# Substitutions in a minibinder against a glutathione transferase

The target is a glutathione transferase from Moniliophthora roreri.

Target sequence: MMNSRLALEATETHRKATAGRIHQLAFTPEQELAAVTGFLASLTHNIIPSSVDPLLSIDPQLVLEFDTRATRVAEAVEEMVHDVWTNNPVVFYSKYHSAGCREIKRQLASFHLQPPPTIIDVDIRGDSKVLTPMLFRLTSLTQLPILLVGGEPVGTLEEIREKVLSGELQQKIQESGAVIGGGKKRGGRKIDM

Starting binder sequence: SLEEYFTPEDRRRFRSYRERLEAAAARGPGDPDARDERRFVEMLLGWALRRVRNRAARIRAAQ

Computed backbone of the complex, before any changes:
């Protein structure tokens, strides 16, 4: 029987191994995209640590707001994924210093979406060097911007433009649960819709 | 009030959590499955409320 720091470490290692089978949580790409997006959308100060290797699946504890060692963590992750896309049906990973991105921001603003689009200006963030390649891995796109509707990438900037003109983007947005025209404010009253 | 920032999904989710907590309570304090359910739903509730608080703070800051 170990009665020292080694005994405490062995007990902790056994606990982690047992909980590890329960919470050796490994994200699917879809879960990782939702978790990262939800983390970034939650607080403006949320930053992906510079030590993260963007080519590898992120450690879930870095981006989840609950203990990944808890029992039933897979159930909680499913709840989180649903919440992220329900509350952020339109997410625009943008370049602040891009005229093309400003064009799409204006188009999205013209829809008066409820909930409003979640805009993340990747190029001016302190974590852009990690976040950018991470997003490319998760979406299979190779350039910013990345527009997500219902958690699905829309395509390249040119494809986004085409879908705006055809009305297909507006249809995808409605299918995601966002209400076009629902974000209009009237004289300091909150918009109910 | 925090409720003014609830989406329809938030209202559905919090209703579900309340129903689950009531069902766990009805099973009695000595039932380990009910105790586990209560702890889990309370964790989900804390998580969901924190997300609404963050939303509310962002909306207020934009005023």
């Amino acid at each position: 029987m170990m009665n020292s720091r080694l005994a405490l470490e062995a007990t902790e290692t056994h606990r982690k191994a047992t909980a590890g089978r329960i919470h050796q949580l490994a994200f699917t790409p879809e879960q990782e995209l939702a978790a990262v997006t939800g983390f970034l959308a939650s607080l403006t100060h949320n930053i992906i640590p510079s030590s993260v290797d963007p080519l590898l699946s992120i450690d879930p504890q870095l981006v989840l707001e609950f203990d990944t060692r808890a029992t039933r963590v897979a159930e909680a992750v499913e709840e989180m994924v649903h919440d992220v896309w329900t509350n952020n049906p339109v997410v625009f990973y943008s370049k602040y210093h891009s005229a093309g991105c400003r064009e799409i921001k204006r188009q999205l603003a013209s829809f008066h979406l409820q909930p409003p689009p979640t805009i993340i200006d990747v190029d001016i963030r302190g974590d852009s060097k990690v976040l950018t390649p991470m997003l490319f891995r998760l979406t299979s796109l190779t350039q910013l911007p990345i527009l997500l509707v219902g958690g699905e990438p829309v395509g390249t900037l040119e494809e986004i433009r085409e879908k705006v003109l055809s009305g297909e983007l507006q249809q995808k947005i409605q299918e995601s649960g966002a209400v076009i025209g629902g974000g209009k404010k009237r004289g300091g009253r909150k918009i109910d819709m | 009030s925090l409720e003014e920032y609830f989406t329809p999904e938030d209202r559905r989710r919090f209703r579900s959590y309340r129903e689950r907590l009531e069902a766990a309570a009805a099973r009695g304090p000595g039932d380990p499955d009910a105790r586990d359910e209560r702890r889990f739903v309370e964790m989900l509730l804390g998580w969901a409320l924190r997300r609404v608080r963050n939303r509310a703070a962002r909306i207020r800051a934009a005023q």

All structures and binding effects described here are predicted by computation, and none has been measured.

## A57I

For the A57I mutant, predicted binding at the interface improves. Position 57, on the binder's second helix, has no lasting contact with the target as either alanine or isoleucine, so the contacts do not explain the gain. This mutant becomes the current lead.

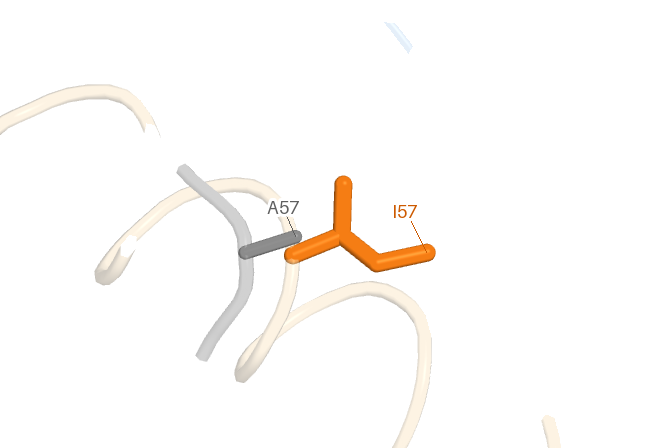
A57I is shown with the old side chain in gray and the new in orange; target residues, blue in these close-ups, are too distant to be drawn here. Throughout, dashed lines are the polar contacts of just the one model drawn; a bond that most other predictions lack is treated as absent in the text.

## F40Y and R58E

Once F40Y and R58E are introduced into the second helix, the binder is predicted to become much weaker. Tyr40 keeps the packing of Phe40 against the target's Arg72, Glu75 and Ala76, and adds a hydrogen bond to the Ala76 backbone. Glu58 trades the arginine's hydrogen bonds to the backbone of target Ala41 and Ser42 for packing on Leu43 and Thr44 and hydrogen bonds to Thr44.

Elsewhere, the binder's Glu9 loses its hydrogen bond to His82, and its Arg20 loses a salt bridge to Glu75. These losses may outweigh the new bonds, but neither substitution can be singled out, and both are dropped.

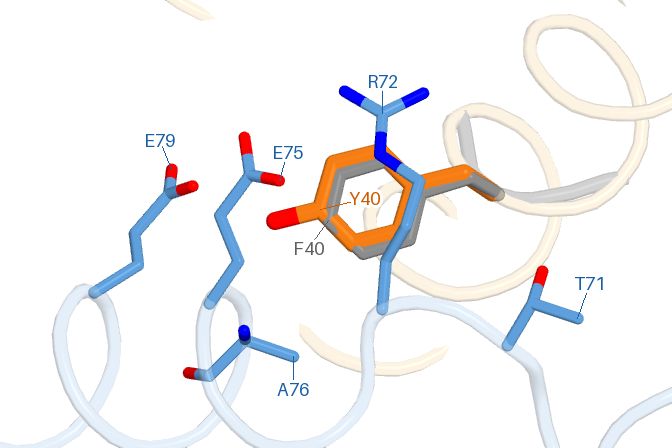
F40Y is shown near target Arg72, Glu75 and Ala76, with the old binder laid onto the new pose.

## W47M

Per the model, W47M severely impairs recognition of the target. Trp47, in the middle of the second helix, lies against the target's Phe66, Glu79, Met80 and Asp83, whereas the mutant cannot be placed reliably. A flexible methionine, though hydrophobic, probably cannot reproduce the broad contact of a flat ring in this setting. Tryptophan stays.

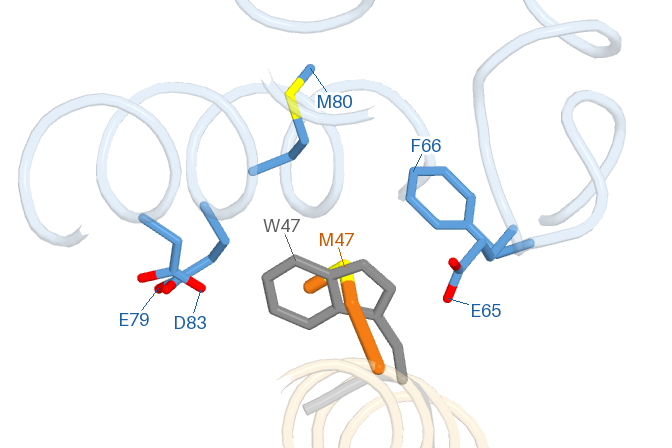
W47M is shown with target Glu65, Phe66, Glu79, Met80 and Asp83.

## A48L

The A48L mutant is expected to bind the target far worse. Neither residue at this second-helix position holds a contact with the target. Nearby contacts rearrange, and the salt bridge from the binder's Arg20 to Glu75 disappears. The larger side chain might disturb the binder's own packing, although the contacts leave the cause open. Ala48 is retained.

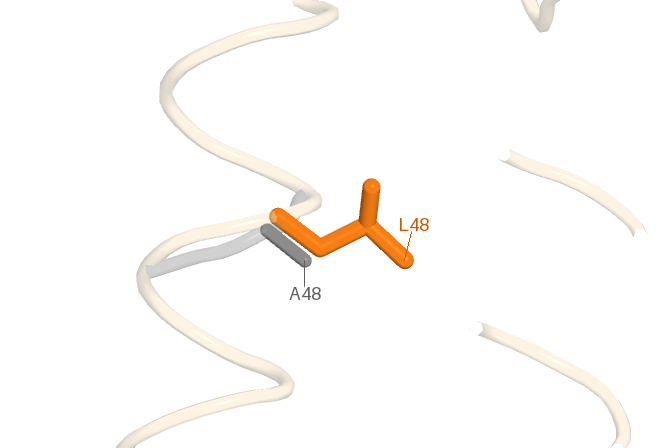
A48L is shown with no target residue near enough to be drawn.

## E37T and F40Y

Introduced into the current lead, E37T and F40Y produce a large predicted loss in binding. In the lead, both positions engage the target's Arg72 from the second helix, Glu37 through a salt bridge and Phe40 through packing. The mutant has no dependable binding geometry. Threonine removes a complementary charge and tyrosine adds a polar hydroxyl, so either could be responsible. F40Y recurs in a poor mutant, but again with a partner. Neither is kept.

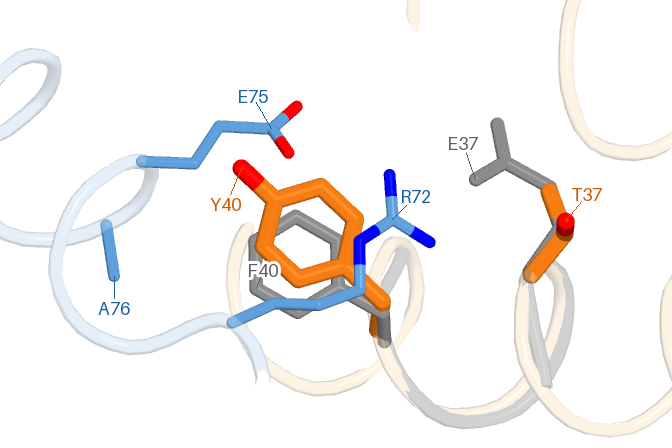
F40Y and E37T are shown near target Arg72, Glu75 and Ala76, with the mutant laid onto the earlier design's pose.

## Y17L and M43E

The mutant carrying Y17L and M43E is predicted to bind much less strongly. In the lead, Tyr17 on the first helix only grazes the target's Glu79, while Met43 on the second rests against Phe66. How the mutant docks is uncertain. Placing a carboxylate against an aromatic ring on an acidic surface is a plausible cost, but a contribution from Leu17 cannot be excluded. The lead is unchanged.

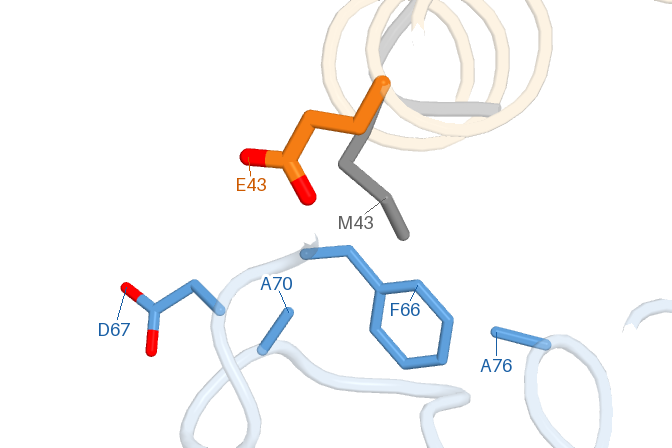
M43E is shown with target Phe66, Asp67, Ala70 and Ala76.

## N54Q

For the N54Q mutant, the modelled interface binds far worse. Asn54, late in the second helix, hydrogen-bonds to the target's Ser42 and packs against Leu43. With glutamine, no convincing arrangement of the complex emerges. The amide is preserved but sits one methylene farther out, which suggests that this hydrogen bond depends on precise reach. Asparagine stays.

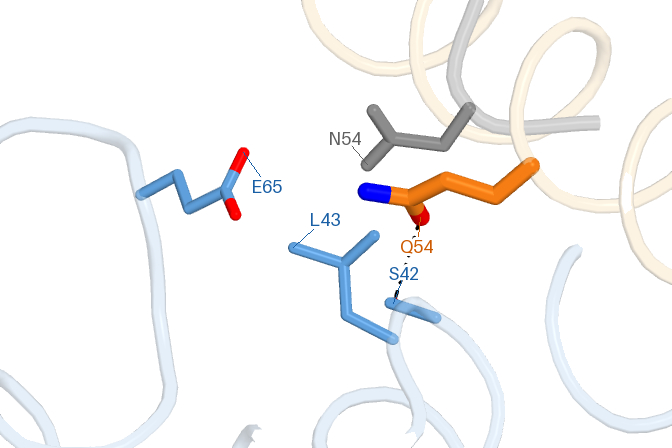
N54Q is shown with target Ser42, Leu43 and Glu65.

## E9Y and R58Q

Once E9Y and R58Q are introduced, the design becomes a much tighter binder in the prediction. On the first helix, Glu9 hydrogen-bonds to the target's His82 and touches Thr86; Tyr9 instead lies across His82, Asp83 and Thr86. At the far end of the interface, Gln58 gives up the arginine's backbone hydrogen bonds and packs against target Leu43.

The binder's Leu44 gains contact with Glu79 and its Trp47 with Glu65. Its Arg13 loses a salt bridge to Glu79, but its Asp10 no longer sits close to the like-charged Asp83. Broader packing and less repulsion may explain the gain, which belongs to the pair of substitutions. This mutant becomes the current lead.

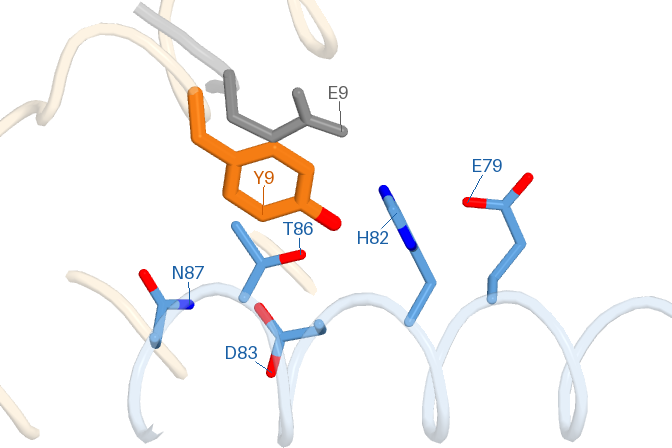
E9Y is shown with target Glu79, His82, Asp83, Thr86 and Asn87.

## W47Y

Per the model, W47Y leaves recognition of the target essentially intact. Like the tryptophan, Tyr47 packs against the target's Phe66, Met80 and Asp83. It loses contact with Glu65 but adds a hydrogen bond to Asp83. A smaller aromatic ring with a hydrogen-bond donor thus appears able to do the same job. With no clear gain, the lead keeps Trp47.

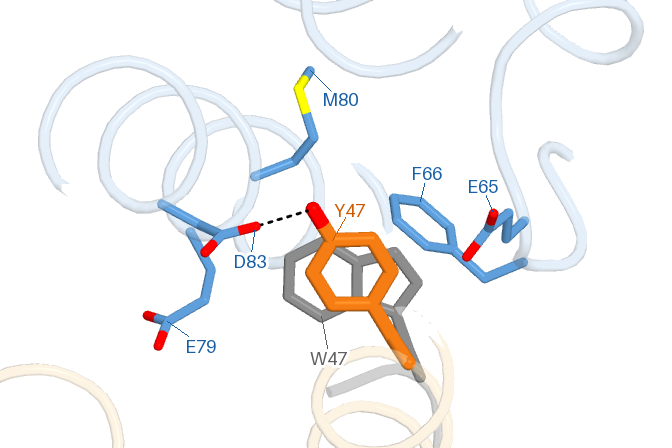
W47Y is shown with target Glu65, Phe66, Met80 and Asp83.

## F40I

The F40I mutant binds the target far worse, according to the prediction. Phe40 spans the target's Arg72, Glu75 and Ala76, whereas Ile40 reaches only Arg72, and the binder's Trp47 also loses contact with Glu65. Hydrophobicity alone seems insufficient: the shorter, branched side chain covers less of the target helix than the phenyl ring does. Phe40 remains.

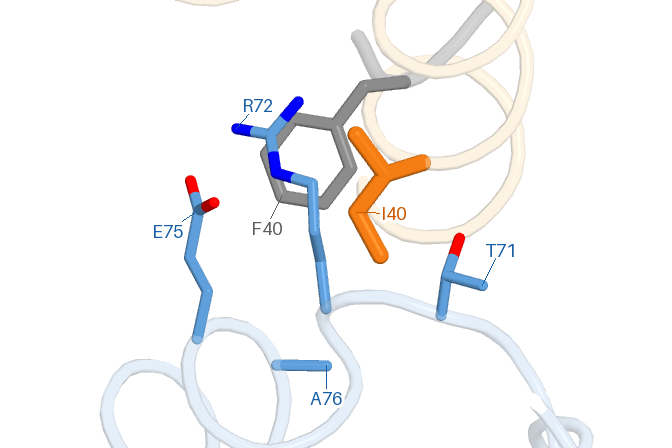
F40I is shown with target Thr71, Arg72, Glu75 and Ala76.

## L44Y and N54M

Introduced into the current lead, L44Y and N54M produce a steep loss in computed binding. Leu44, on the second helix, normally fits against the target's Ala76 and Glu79, and Asn54 bonds to Ser42. The mutant's position on the target is unresolved. Tyrosine may crowd the leucine's site, and methionine cannot replace the amide's hydrogen bond, but their effects cannot be separated. Both are discarded.

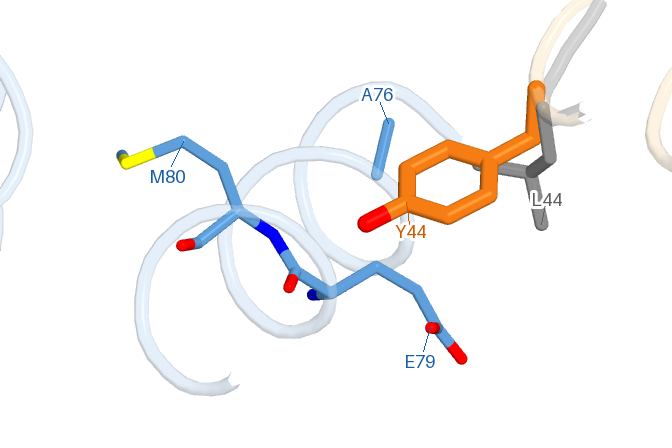
L44Y is shown near target Ala76, Glu79 and Met80, with the mutant laid onto the earlier design's pose.

## R13F

The R13F mutant is expected to bind much less strongly. Arg13, on the first helix, forms a salt bridge with the target's Asp83. Phe13 still touches that residue but cannot balance its charge. Covering a carboxylate with a nonpolar ring while removing one of its partners is probably costly, so Arg13 is kept.

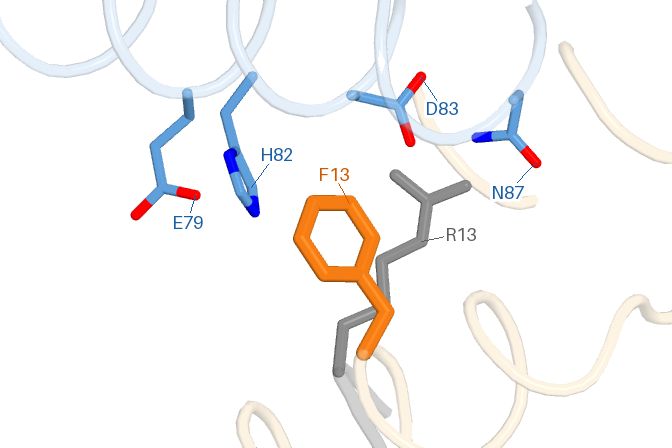
R13F is shown with target Glu79, His82, Asp83 and Asn87.

## Y17R and R50N

For the mutant with Y17R and R50N, predicted binding at the interface falls sharply. In the lead, Tyr17 brushes the target's Glu79, and Arg50 on the second helix hydrogen-bonds to the Glu65 backbone. The mutant yields no trustworthy docking. An arginine near Glu79 might seem complementary, yet the pair fares badly, and these modest contacts do not explain why. Neither substitution is carried forward.

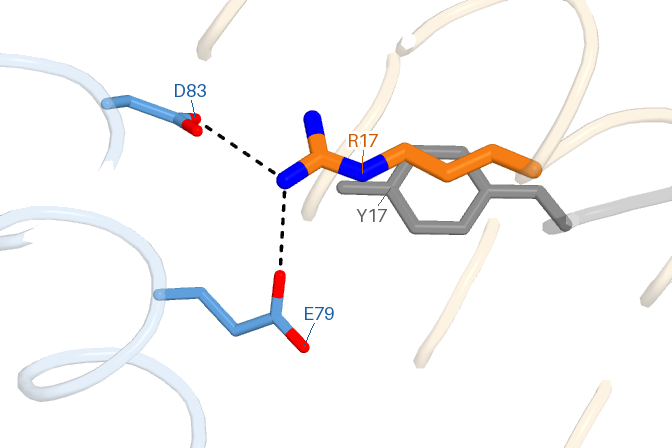
Y17R is shown with target Glu79 and Asp83.

## R50Q

Once R50Q is introduced, the binder is predicted to be neither appreciably tighter nor weaker. Gln50 loses the arginine's hydrogen bond to the target's Glu65 backbone and makes no persistent contact of its own, while the binder's Trp47 gains a hydrogen bond to Glu65. The arginine's bond therefore seems dispensable or readily compensated, so its loss alone is unlikely to explain the preceding mutant. The lead retains Arg50.

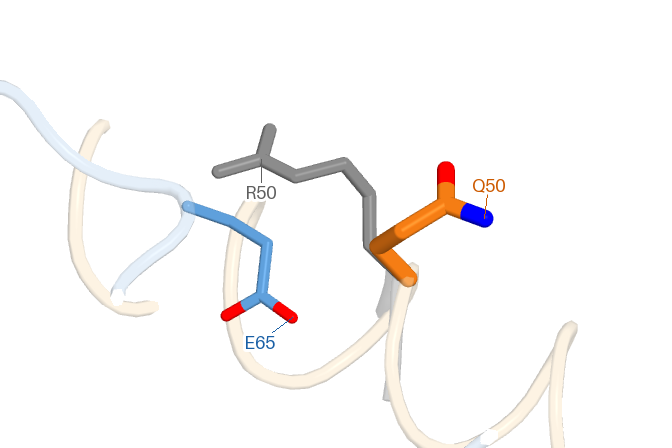
R50Q is shown with target Glu65.

## R51W

Per the model, R51W greatly impairs recognition of the target. Arg51 reaches from the second helix to form a salt bridge with the target's Asp83, and with tryptophan the complex has no well-defined geometry. Lost charge and added bulk may both contribute. Together with R13F, this suggests that Asp83 favors a positive partner from each helix. Arg51 stays.

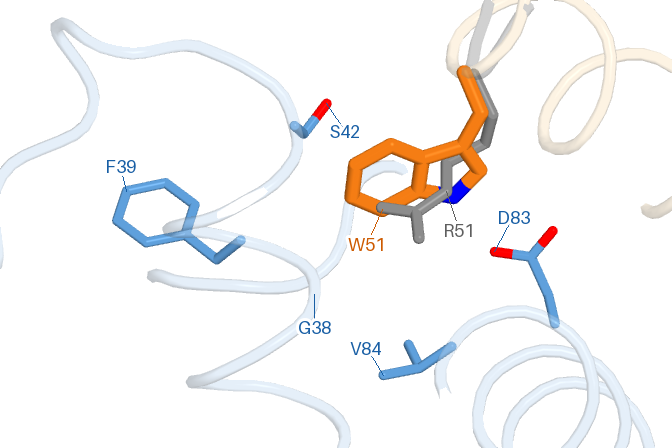
R51W is shown near target Phe39, Ser42, Asp83 and Val84, with the mutant laid onto the earlier design's pose.

## W47N and N54W

The mutant combining W47N and N54W is predicted to bind the target about as well as the current lead. Asn47 gives up the tryptophan's broad packing and only skims the target's Phe66. Trp54 replaces the hydrogen bond to Ser42 with packing against Ser42 and Asn87.

The binder shifts on the target. Its Arg13 and Tyr17 engage Glu79, while its Tyr9 leaves Asp83 and Thr86 and its Asp36 parts from Arg72. The new ring may compensate for the one removed, which suggests that the preferences at positions 47 and 54 depend on how the binder sits. The lead is unchanged.

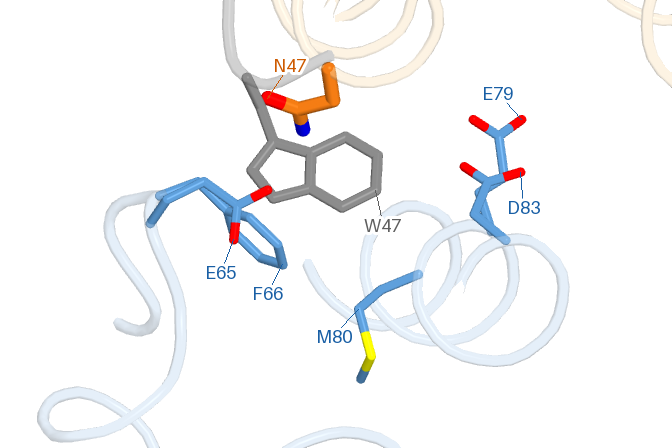
W47N is shown with target Glu65, Phe66, Glu79, Met80 and Asp83.

## Y17F

Introduced into the current lead, Y17F produces no real net change in predicted binding. Phenylalanine, like tyrosine, makes only glancing contact with the target's Glu79, so the hydroxyl appears to contribute little. The ring itself may matter, but the leucine and arginine mutants each carry another substitution and cannot establish this. Tyr17 is retained.

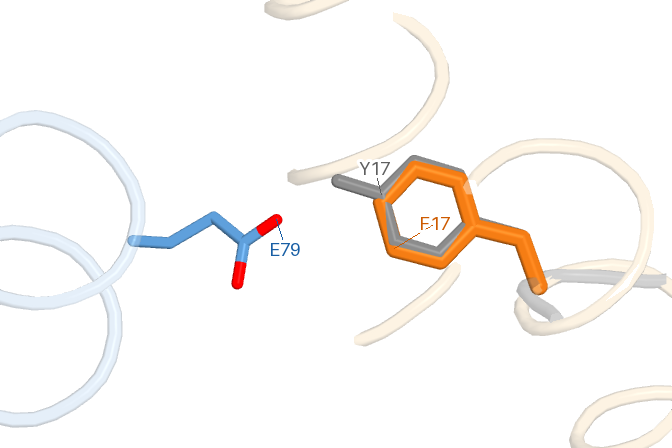
Y17F is shown with target Glu79.

## Q58F

The Q58F mutant is predicted to bind less strongly. Gln58 packs against the target's Leu43, whereas Phe58 finds no stable contact. A nearby leucine does not guarantee a hydrophobic site, and the rigid ring may be unable to settle against this loop as glutamine does. Gln58 stays.

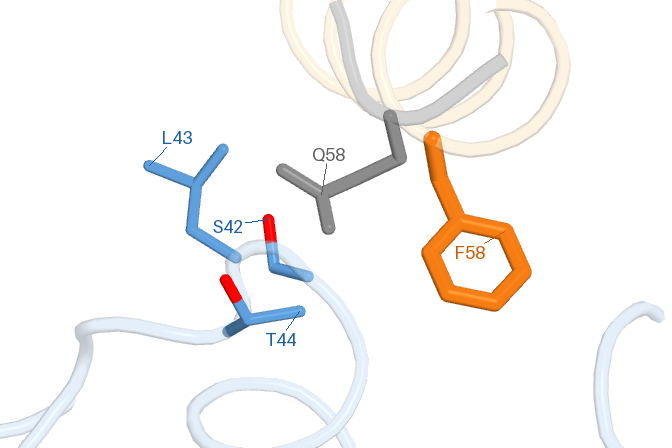
Q58F is shown with target Ser42, Leu43 and Thr44.

## The resulting design

The best design overall carries E9Y, A57I and R58Q. It is predicted to bind far better than the starting design, and its interface is modelled with confidence.

Final binder sequence: SLEEYFTPYDRRRFRSYRERLEAAAARGPGDPDARDERRFVEMLLGWALRRVRNRAIQIRAAQ

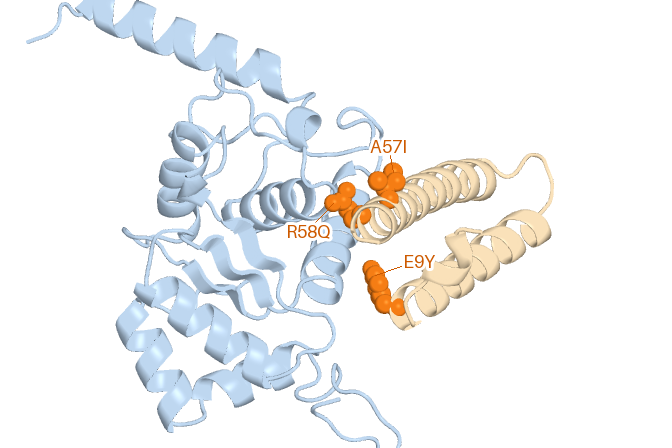
The final complex is shown with the target in pale blue, the binder in pale orange and the side chains that differ from the start as orange spheres.

## What the target asks of a binder

The predictions favor a binder that meets the target's Asp83 with arginines at positions 13 and 51 and lays Phe40 across Arg72, Glu75 and Ala76. For the patch around target Phe66 and Met80, they favor tryptophan or tyrosine at 47, and for Ser42 the short amide of Asn54. Asn47 with Trp54 is a comparable alternative in a shifted arrangement. At the ends of the interface, the favored pairing is Tyr9 against target His82 and Thr86 with Gln58 against Leu43. Ile57 also helps, without a direct contact.

The binder's Met43 and Leu44 supply further packing, its Asp36 and Glu37 pair with target Arg72, and its Arg20 pairs with Glu75, though none is tested alone. Position 17 tolerates phenylalanine, and position 50 glutamine.

The predictions disfavor aromatic replacements for the arginines at Asp83, as well as isoleucine at 40, methionine at 47, leucine at 48, glutamine at 54 and phenylalanine at 58. Tyrosine at 40 is suspect, though only seen in combination. On this target, even a substitution that looks conservative can carry a large predicted cost.